Student: Which surface of the target does the binder cover?

Tutor: The target is a rhodanese-related sulfurtransferase from Bacillota. The binder, a nanobody, covers one face of a helix near its N-terminus, the stretch at its C-terminal end and a neighbouring loop.

Student: Here is the target sequence: MSLDFISSKEVLKYIQQGDSVVIDIRDRKSYREGHIPGALSMPFDDFDENAPVLSGYGTIILCCERGATSLLLGRRLSRKGLRVLSIGGGMEAWRGPVV

And this is the starting nanobody: QVQLQESGGGLVQAGGSLRLSCAASERTDSIYAMGWFRQGPGKEREFAAAILWDVGLTYYADSVKGRFTISRDNDKNTVYLQMNSLKPDDTAVYYCAARDPETTFNLDKPENYDYWGQGTQVTVSS

How do they meet?

Tutor: The structures and effects are all computed: each verdict rests on how a predicted interface is rated, with no assay behind it. Numbering is sequential along each chain, not by an antibody scheme. The binder's CDR3 residues T104 to L107 run along target W94 to V99, with backbone hydrogen bonds between the chains. In CDR2, L52 and L57 lean on the target helix and Y59 meets target P37. Y32 in CDR1 rests on target G96. Each candidate alters the parent sequence, meaning the best binder so far.

Student: What happens with Y32E, L52F and E102Q?

Tutor: The candidate ranks far lower. In the parent sequence, Y32 covers target G96, L52 fits against target L12 and P97, and E102 in CDR3 only grazes target K9 and R95. The altered binder cannot be placed reliably. Losing an aromatic ring or crowding the leucine's site could be responsible, but the changes are not separated.

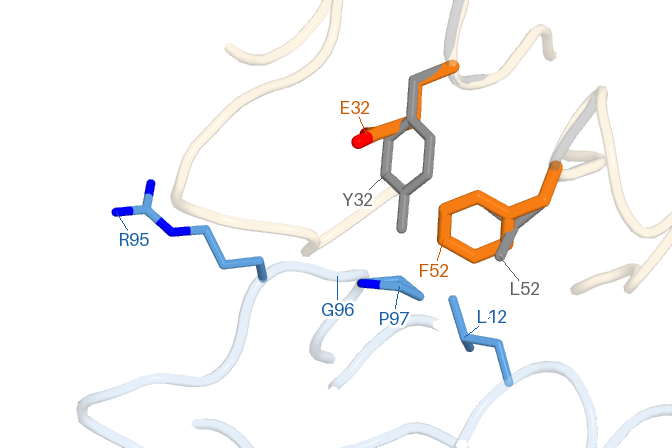
L52F and Y32E are laid onto the earlier pose near target L12, R95, G96 and P97, with old side chains gray, new ones orange and target residues blue. The close-ups each come from a single predicted structure, whose polar contacts are dashed; some don't hold up in repeat predictions, and the text doesn't count them.

Student: And Y32H, L57M and L107A?

Tutor: The modelled interface deteriorates sharply, leaving no dependable arrangement. Besides altering Y32, this replaces L57, which lies on target L12, I15 and Q16, and L107, which touches target P97 and V99 and bonds to the V98 backbone. Alanine could keep that bond but little of the packing, one possible cause among several.

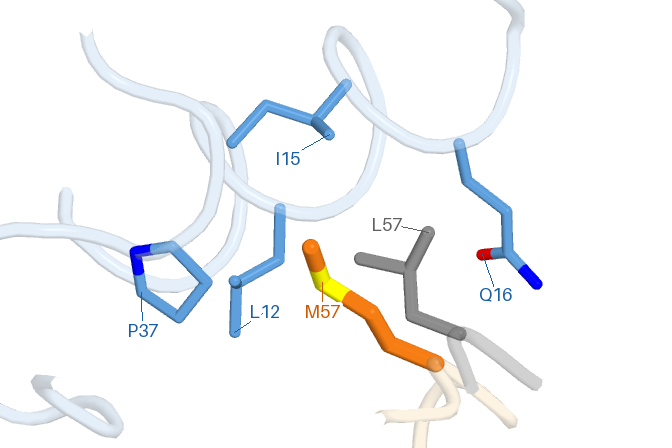
L57M is shown with target L12, I15, Q16 and P37.

Student: What does G56K do?

Tutor: It scores about level, so the parent sequence stays. This CDR2 glycine just brushes target Q16, and lysine finds no lasting partner, suggesting that it points into solvent.

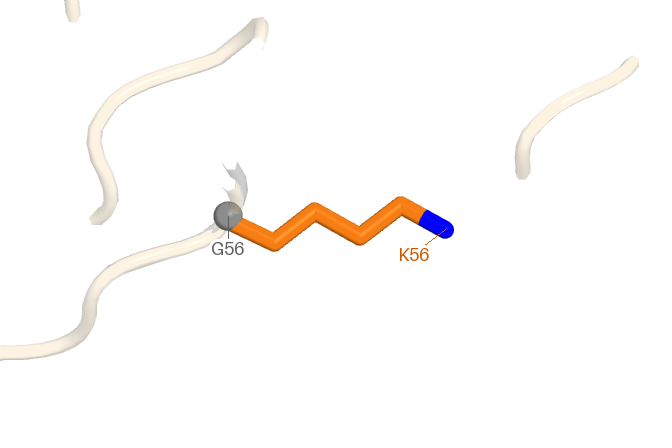
G56K is shown with no target residue close enough to draw.

Student: How about F105K?

Tutor: It is predicted to impair binding severely. F105 lies against target G96 and P97 while its backbone bonds to G96 and V98. With lysine, no trustworthy complex emerges. Glycine and proline offer a surface suited to a flat ring, which a flexible, charged chain probably covers poorly.

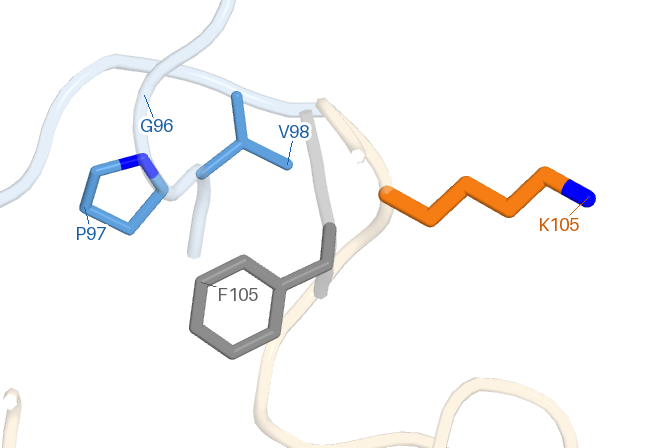
F105K appears beside target G96, P97 and V98.

Student: What about L57I with T104P?

Tutor: That scores far below the parent sequence, and its placement is uncertain. T104 normally bonds to the backbone of target W94 and touches W94 and V98. Proline has no hydrogen to donate and restricts the loop, while isoleucine changes the shape presented to the target helix. Either could contribute.

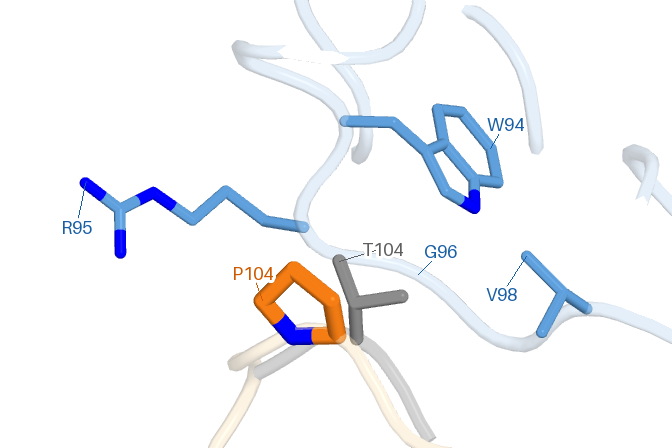
T104P is shown with target W94, R95, G96 and V98.

Student: How do D54E, P101K and N106F fare?

Tutor: The modelled interface improves, and all three are carried forward. N106 touches only target V98, whereas F106 reaches G34, V98 and V99. Position 54 in CDR2 and position 101 in CDR3 have no stable contact before or after, and Y32 loses its contact with target G96. A ring covering nonpolar valines is a plausible explanation, although its effect is not isolated.

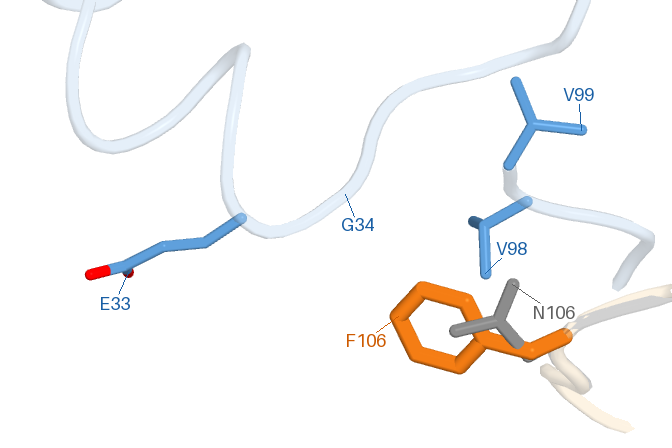
N106F sits among target E33, G34, V98 and V99.

Student: What follows from A33L?

Tutor: It ranks higher and joins the parent sequence. Neither side chain at this CDR1 position holds a contact with the target, so the effect may be indirect, perhaps through loop support. Binder T103 gains a backbone hydrogen bond with target G96, while L52 loses touch with target P97 and L57 with target L12.

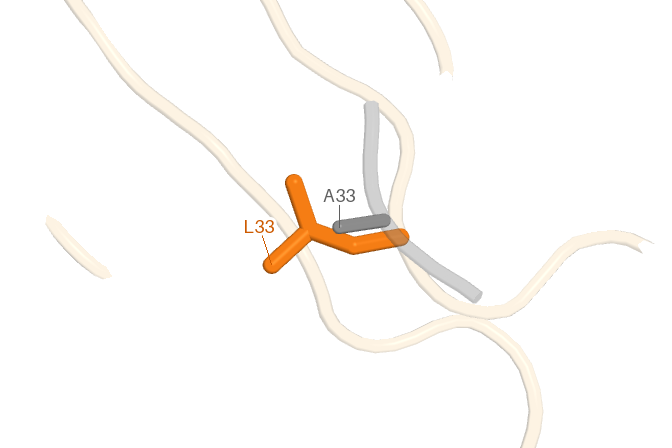
A33L is shown with no target residue within drawing range.

Student: And T103S together with F105I?

Tutor: These are expected to hurt greatly. Both original residues bond to the backbone of target G96, and the candidate has no reliable docking position. Serine could in principle keep its backbone bond, so I suspect the loss of the ring over target G96 and P97, though the pair cannot establish that.

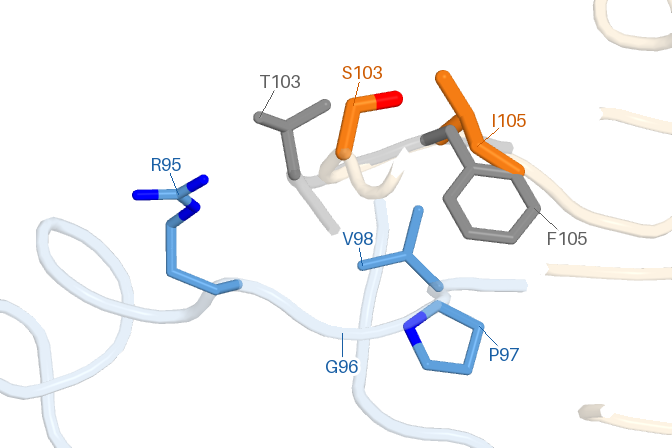
F105I and T103S appear with target R95, G96, P97 and V98.

Student: What about V55Q and F105Y?

Tutor: This candidate ranks much lower. V55 in CDR2 nestles against target L12, K13 and Q16, while glutamine keeps only L12. Y105 retains the phenylalanine's contacts. Elsewhere, L52 regains target P97, but Y59 loses it and T104 loses target V98. Poorer helix coverage, the added hydroxyl or both may be to blame.

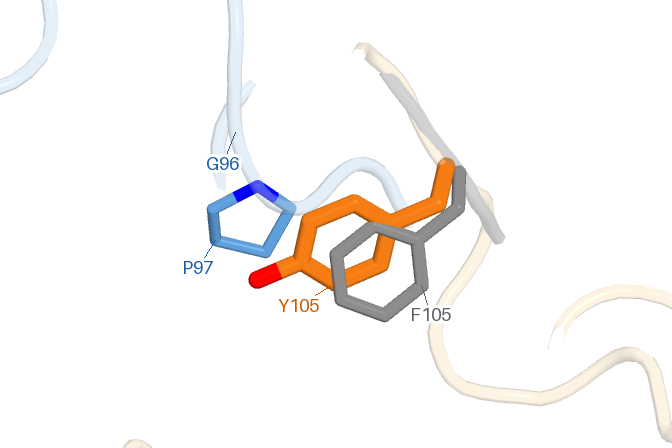
F105Y is drawn against target G96 and P97.

Student: How does K109R compare?

Tutor: Predicted binding is essentially unchanged, and the change is not kept. Neither residue at this CDR3 position engages the target consistently, and the charge stays the same.

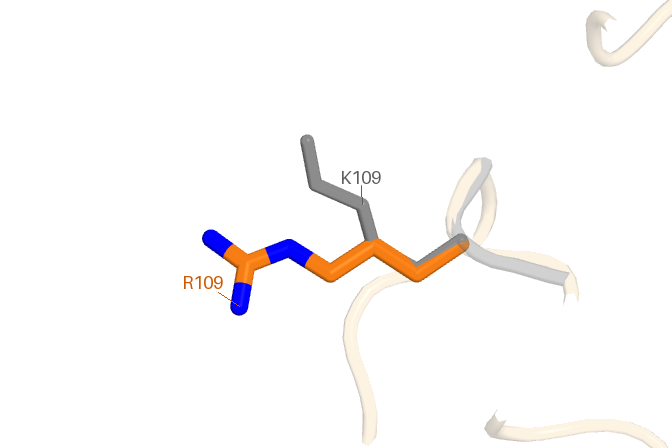
K109R is shown without target residues, as none is near enough.

Student: What does Y32Q do?

Tutor: The modelled interface deteriorates badly. Y32's contact with target G96, which comes and goes between models, is absent with glutamine. Y59 also loses target P97, and T103 loses its bond to G96. The tyrosine may therefore help seat the neighbouring loops, which would fit the earlier candidates containing Y32E and Y32H.

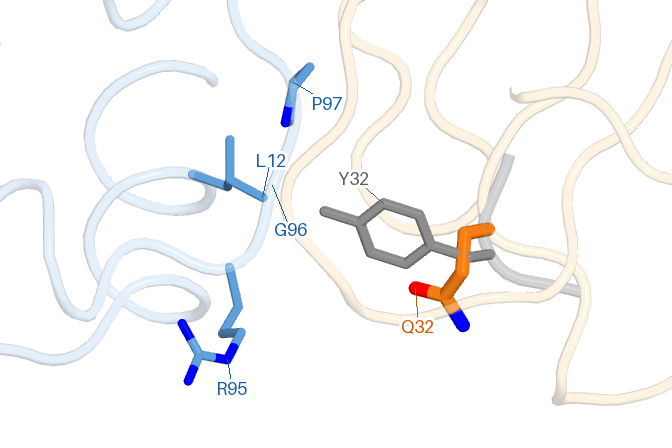
Y32Q appears near target L12, R95, G96 and P97.

Student: And the combination of L52P, L57G and F105S?

Tutor: It falls far below the parent sequence, with no credible placement. The changes remove the side chains through which L52 meets target L12, L57 meets I15 and Q16, and F105 meets G96 and P97. Stripping nonpolar bulk from both patches probably costs too much, and proline may also distort CDR2.

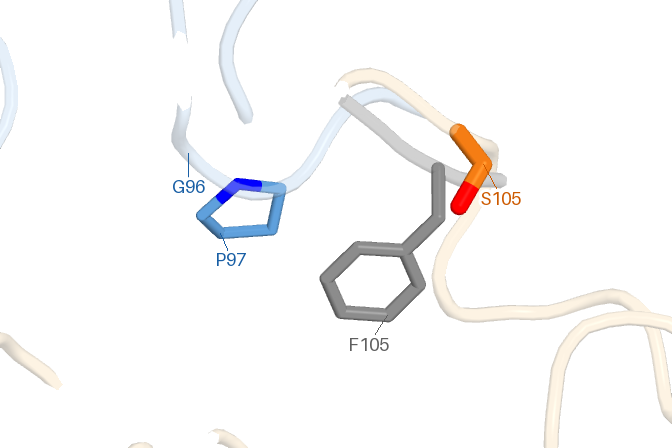
F105S is shown beside target G96 and P97.

Student: What happens with F105W?

Tutor: It is predicted to impair binding strongly. Tryptophan keeps the backbone bonds to target G96 and V98 and still covers G96 and P97, so its own contacts do not explain the result. However, V55 loses target Q16 and T103 loses its bond to G96, suggesting that the larger ring displaces other parts of the binder.

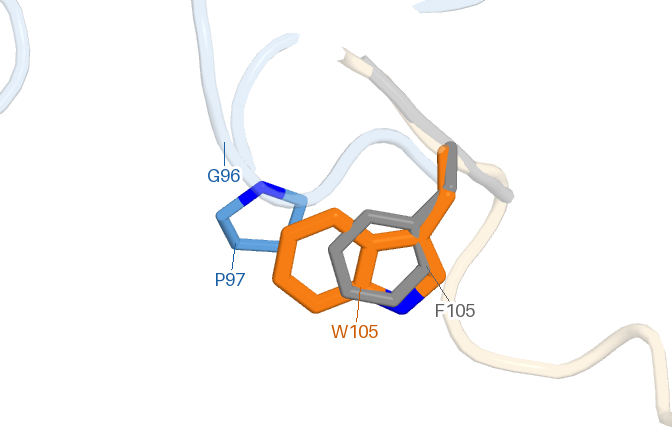
F105W is drawn with target G96 and P97.

Student: What about T104P alone?

Tutor: It ranks far lower. Threonine's bond to the target W94 backbone and its contact with V98 give way to a contact with R95. Both binder neighbours, T103 and F105, lose their backbone bonds to target G96. Proline seems to bend the loop out of alignment, and it does this damage without L57I.

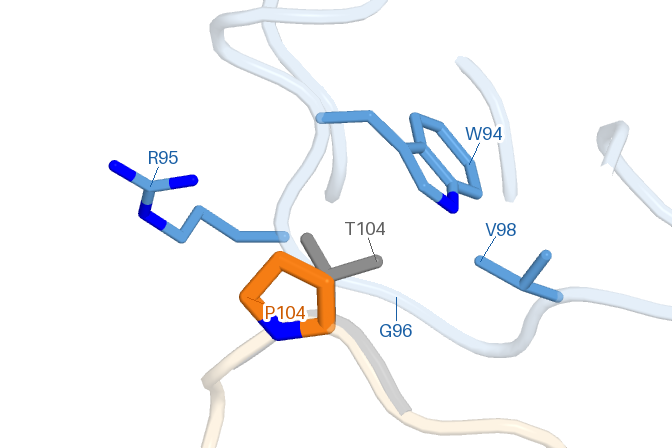
T104P appears alongside target W94, R95, G96 and V98.

Student: How does F105Q fare?

Tutor: A large loss of binding is expected. Phenylalanine's fit over target G96 and P97 is replaced by a complex too uncertain to interpret. Glutamine has the same backbone groups available for bonding, so the ring is probably what holds them in position.

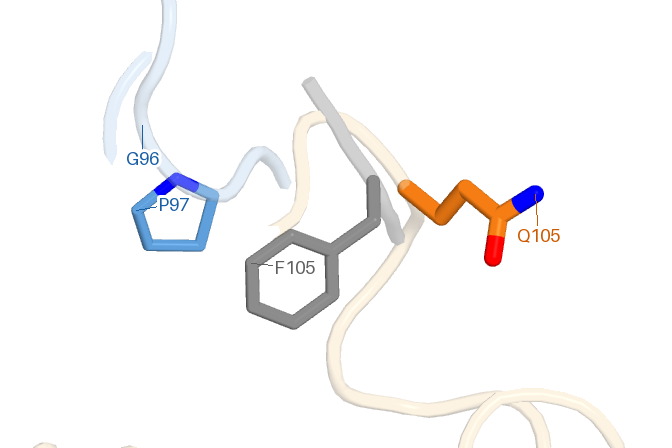
F105Q is shown next to target G96 and P97.

Student: And T104K with D108E?

Tutor: The pair scores above the parent sequence, and both are kept. K104 bonds to the backbone of target M91 instead of W94, and lies against W94 as well as V98. Lysine's long carbon chain can rest on a ring while its amine reaches a carbonyl at the end of a helix. Position 108 in CDR3 has no persistent contact either way, so lysine is the likelier contributor, though it is not tested alone.

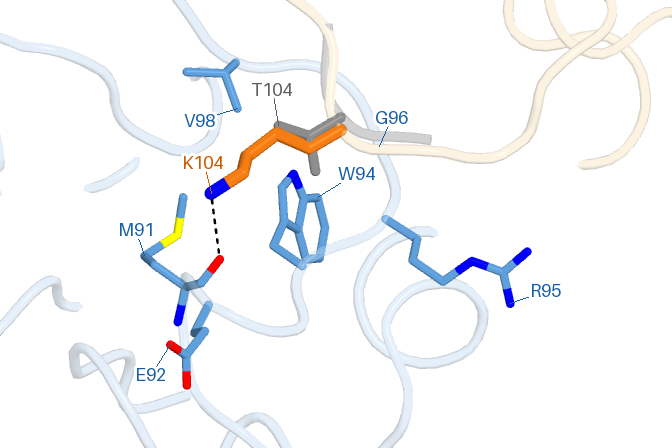
T104K is drawn with target M91, E92, W94 and V98.

Student: What does K104D do?

Tutor: The modelled interface deteriorates steeply. Aspartate still touches target W94 but loses the M91 bond and the V98 contact, and binder E102 loses a backbone hydrogen bond with target R95. Aspartate is short and cannot donate to a carbonyl, and its charge may also be unwelcome near target E92.

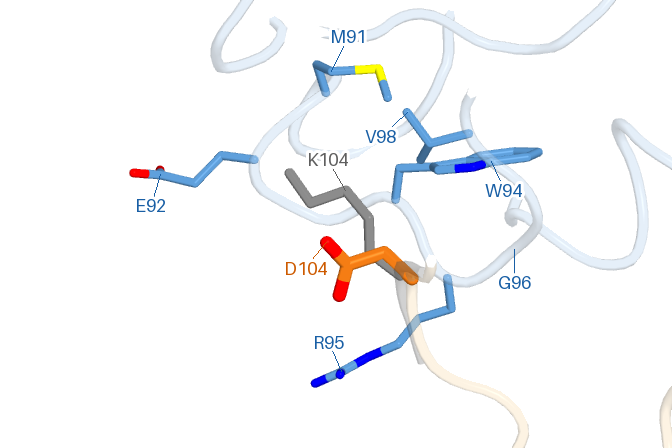
K104D is shown with target M91, E92, W94 and V98.

Student: Which design comes out best overall?

Tutor: The one carrying A33L, D54E, P101K, T104K, N106F and D108E: QVQLQESGGGLVQAGGSLRLSCAASERTDSIYLMGWFRQGPGKEREFAAAILWEVGLTYYADSVKGRFTISRDNDKNTVYLQMNSLKPDDTAVYYCAARDKETKFFLEKPENYDYWGQGTQVTVSS

It ranks far above the start, with a confidently predicted interface. In this model E54 also forms a salt bridge with target K9, a contact not seen when that change first appears.

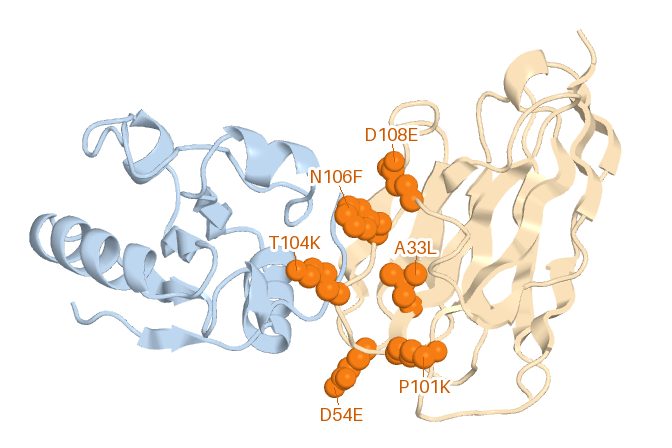
The final complex shows the target in pale blue and the binder in pale orange, with side chains that differ from the start as orange spheres.

Student: So what does this target want from a binder?

Tutor: The predictions favor a CDR3 that pairs backbone to backbone with target G96 and V98, through binder T103, F105 and L107. Phenylalanine is preferred at 105: lysine, glutamine and even tryptophan each rank far lower as single changes. Position 104 suits a hydrogen-bond donor that can also pack, with lysine in the best design, while proline and aspartate are to be avoided. An aromatic ring at 106 and leucine at 107 cover the nonpolar end of the target.

On the helix, the favored design sets binder L52, V55 and L57 against target L12, K13, I15 and Q16, with Y59 on nearby P37 and P97, though the evidence for those aliphatic residues comes from combined changes. In CDR1, the predictions favor keeping Y32 and placing leucine at 33. Positions 56 and 109 seem indifferent to the changes tried. Above all, avoid side chains that disturb the modelled backbone pairing, even when their own contacts look intact.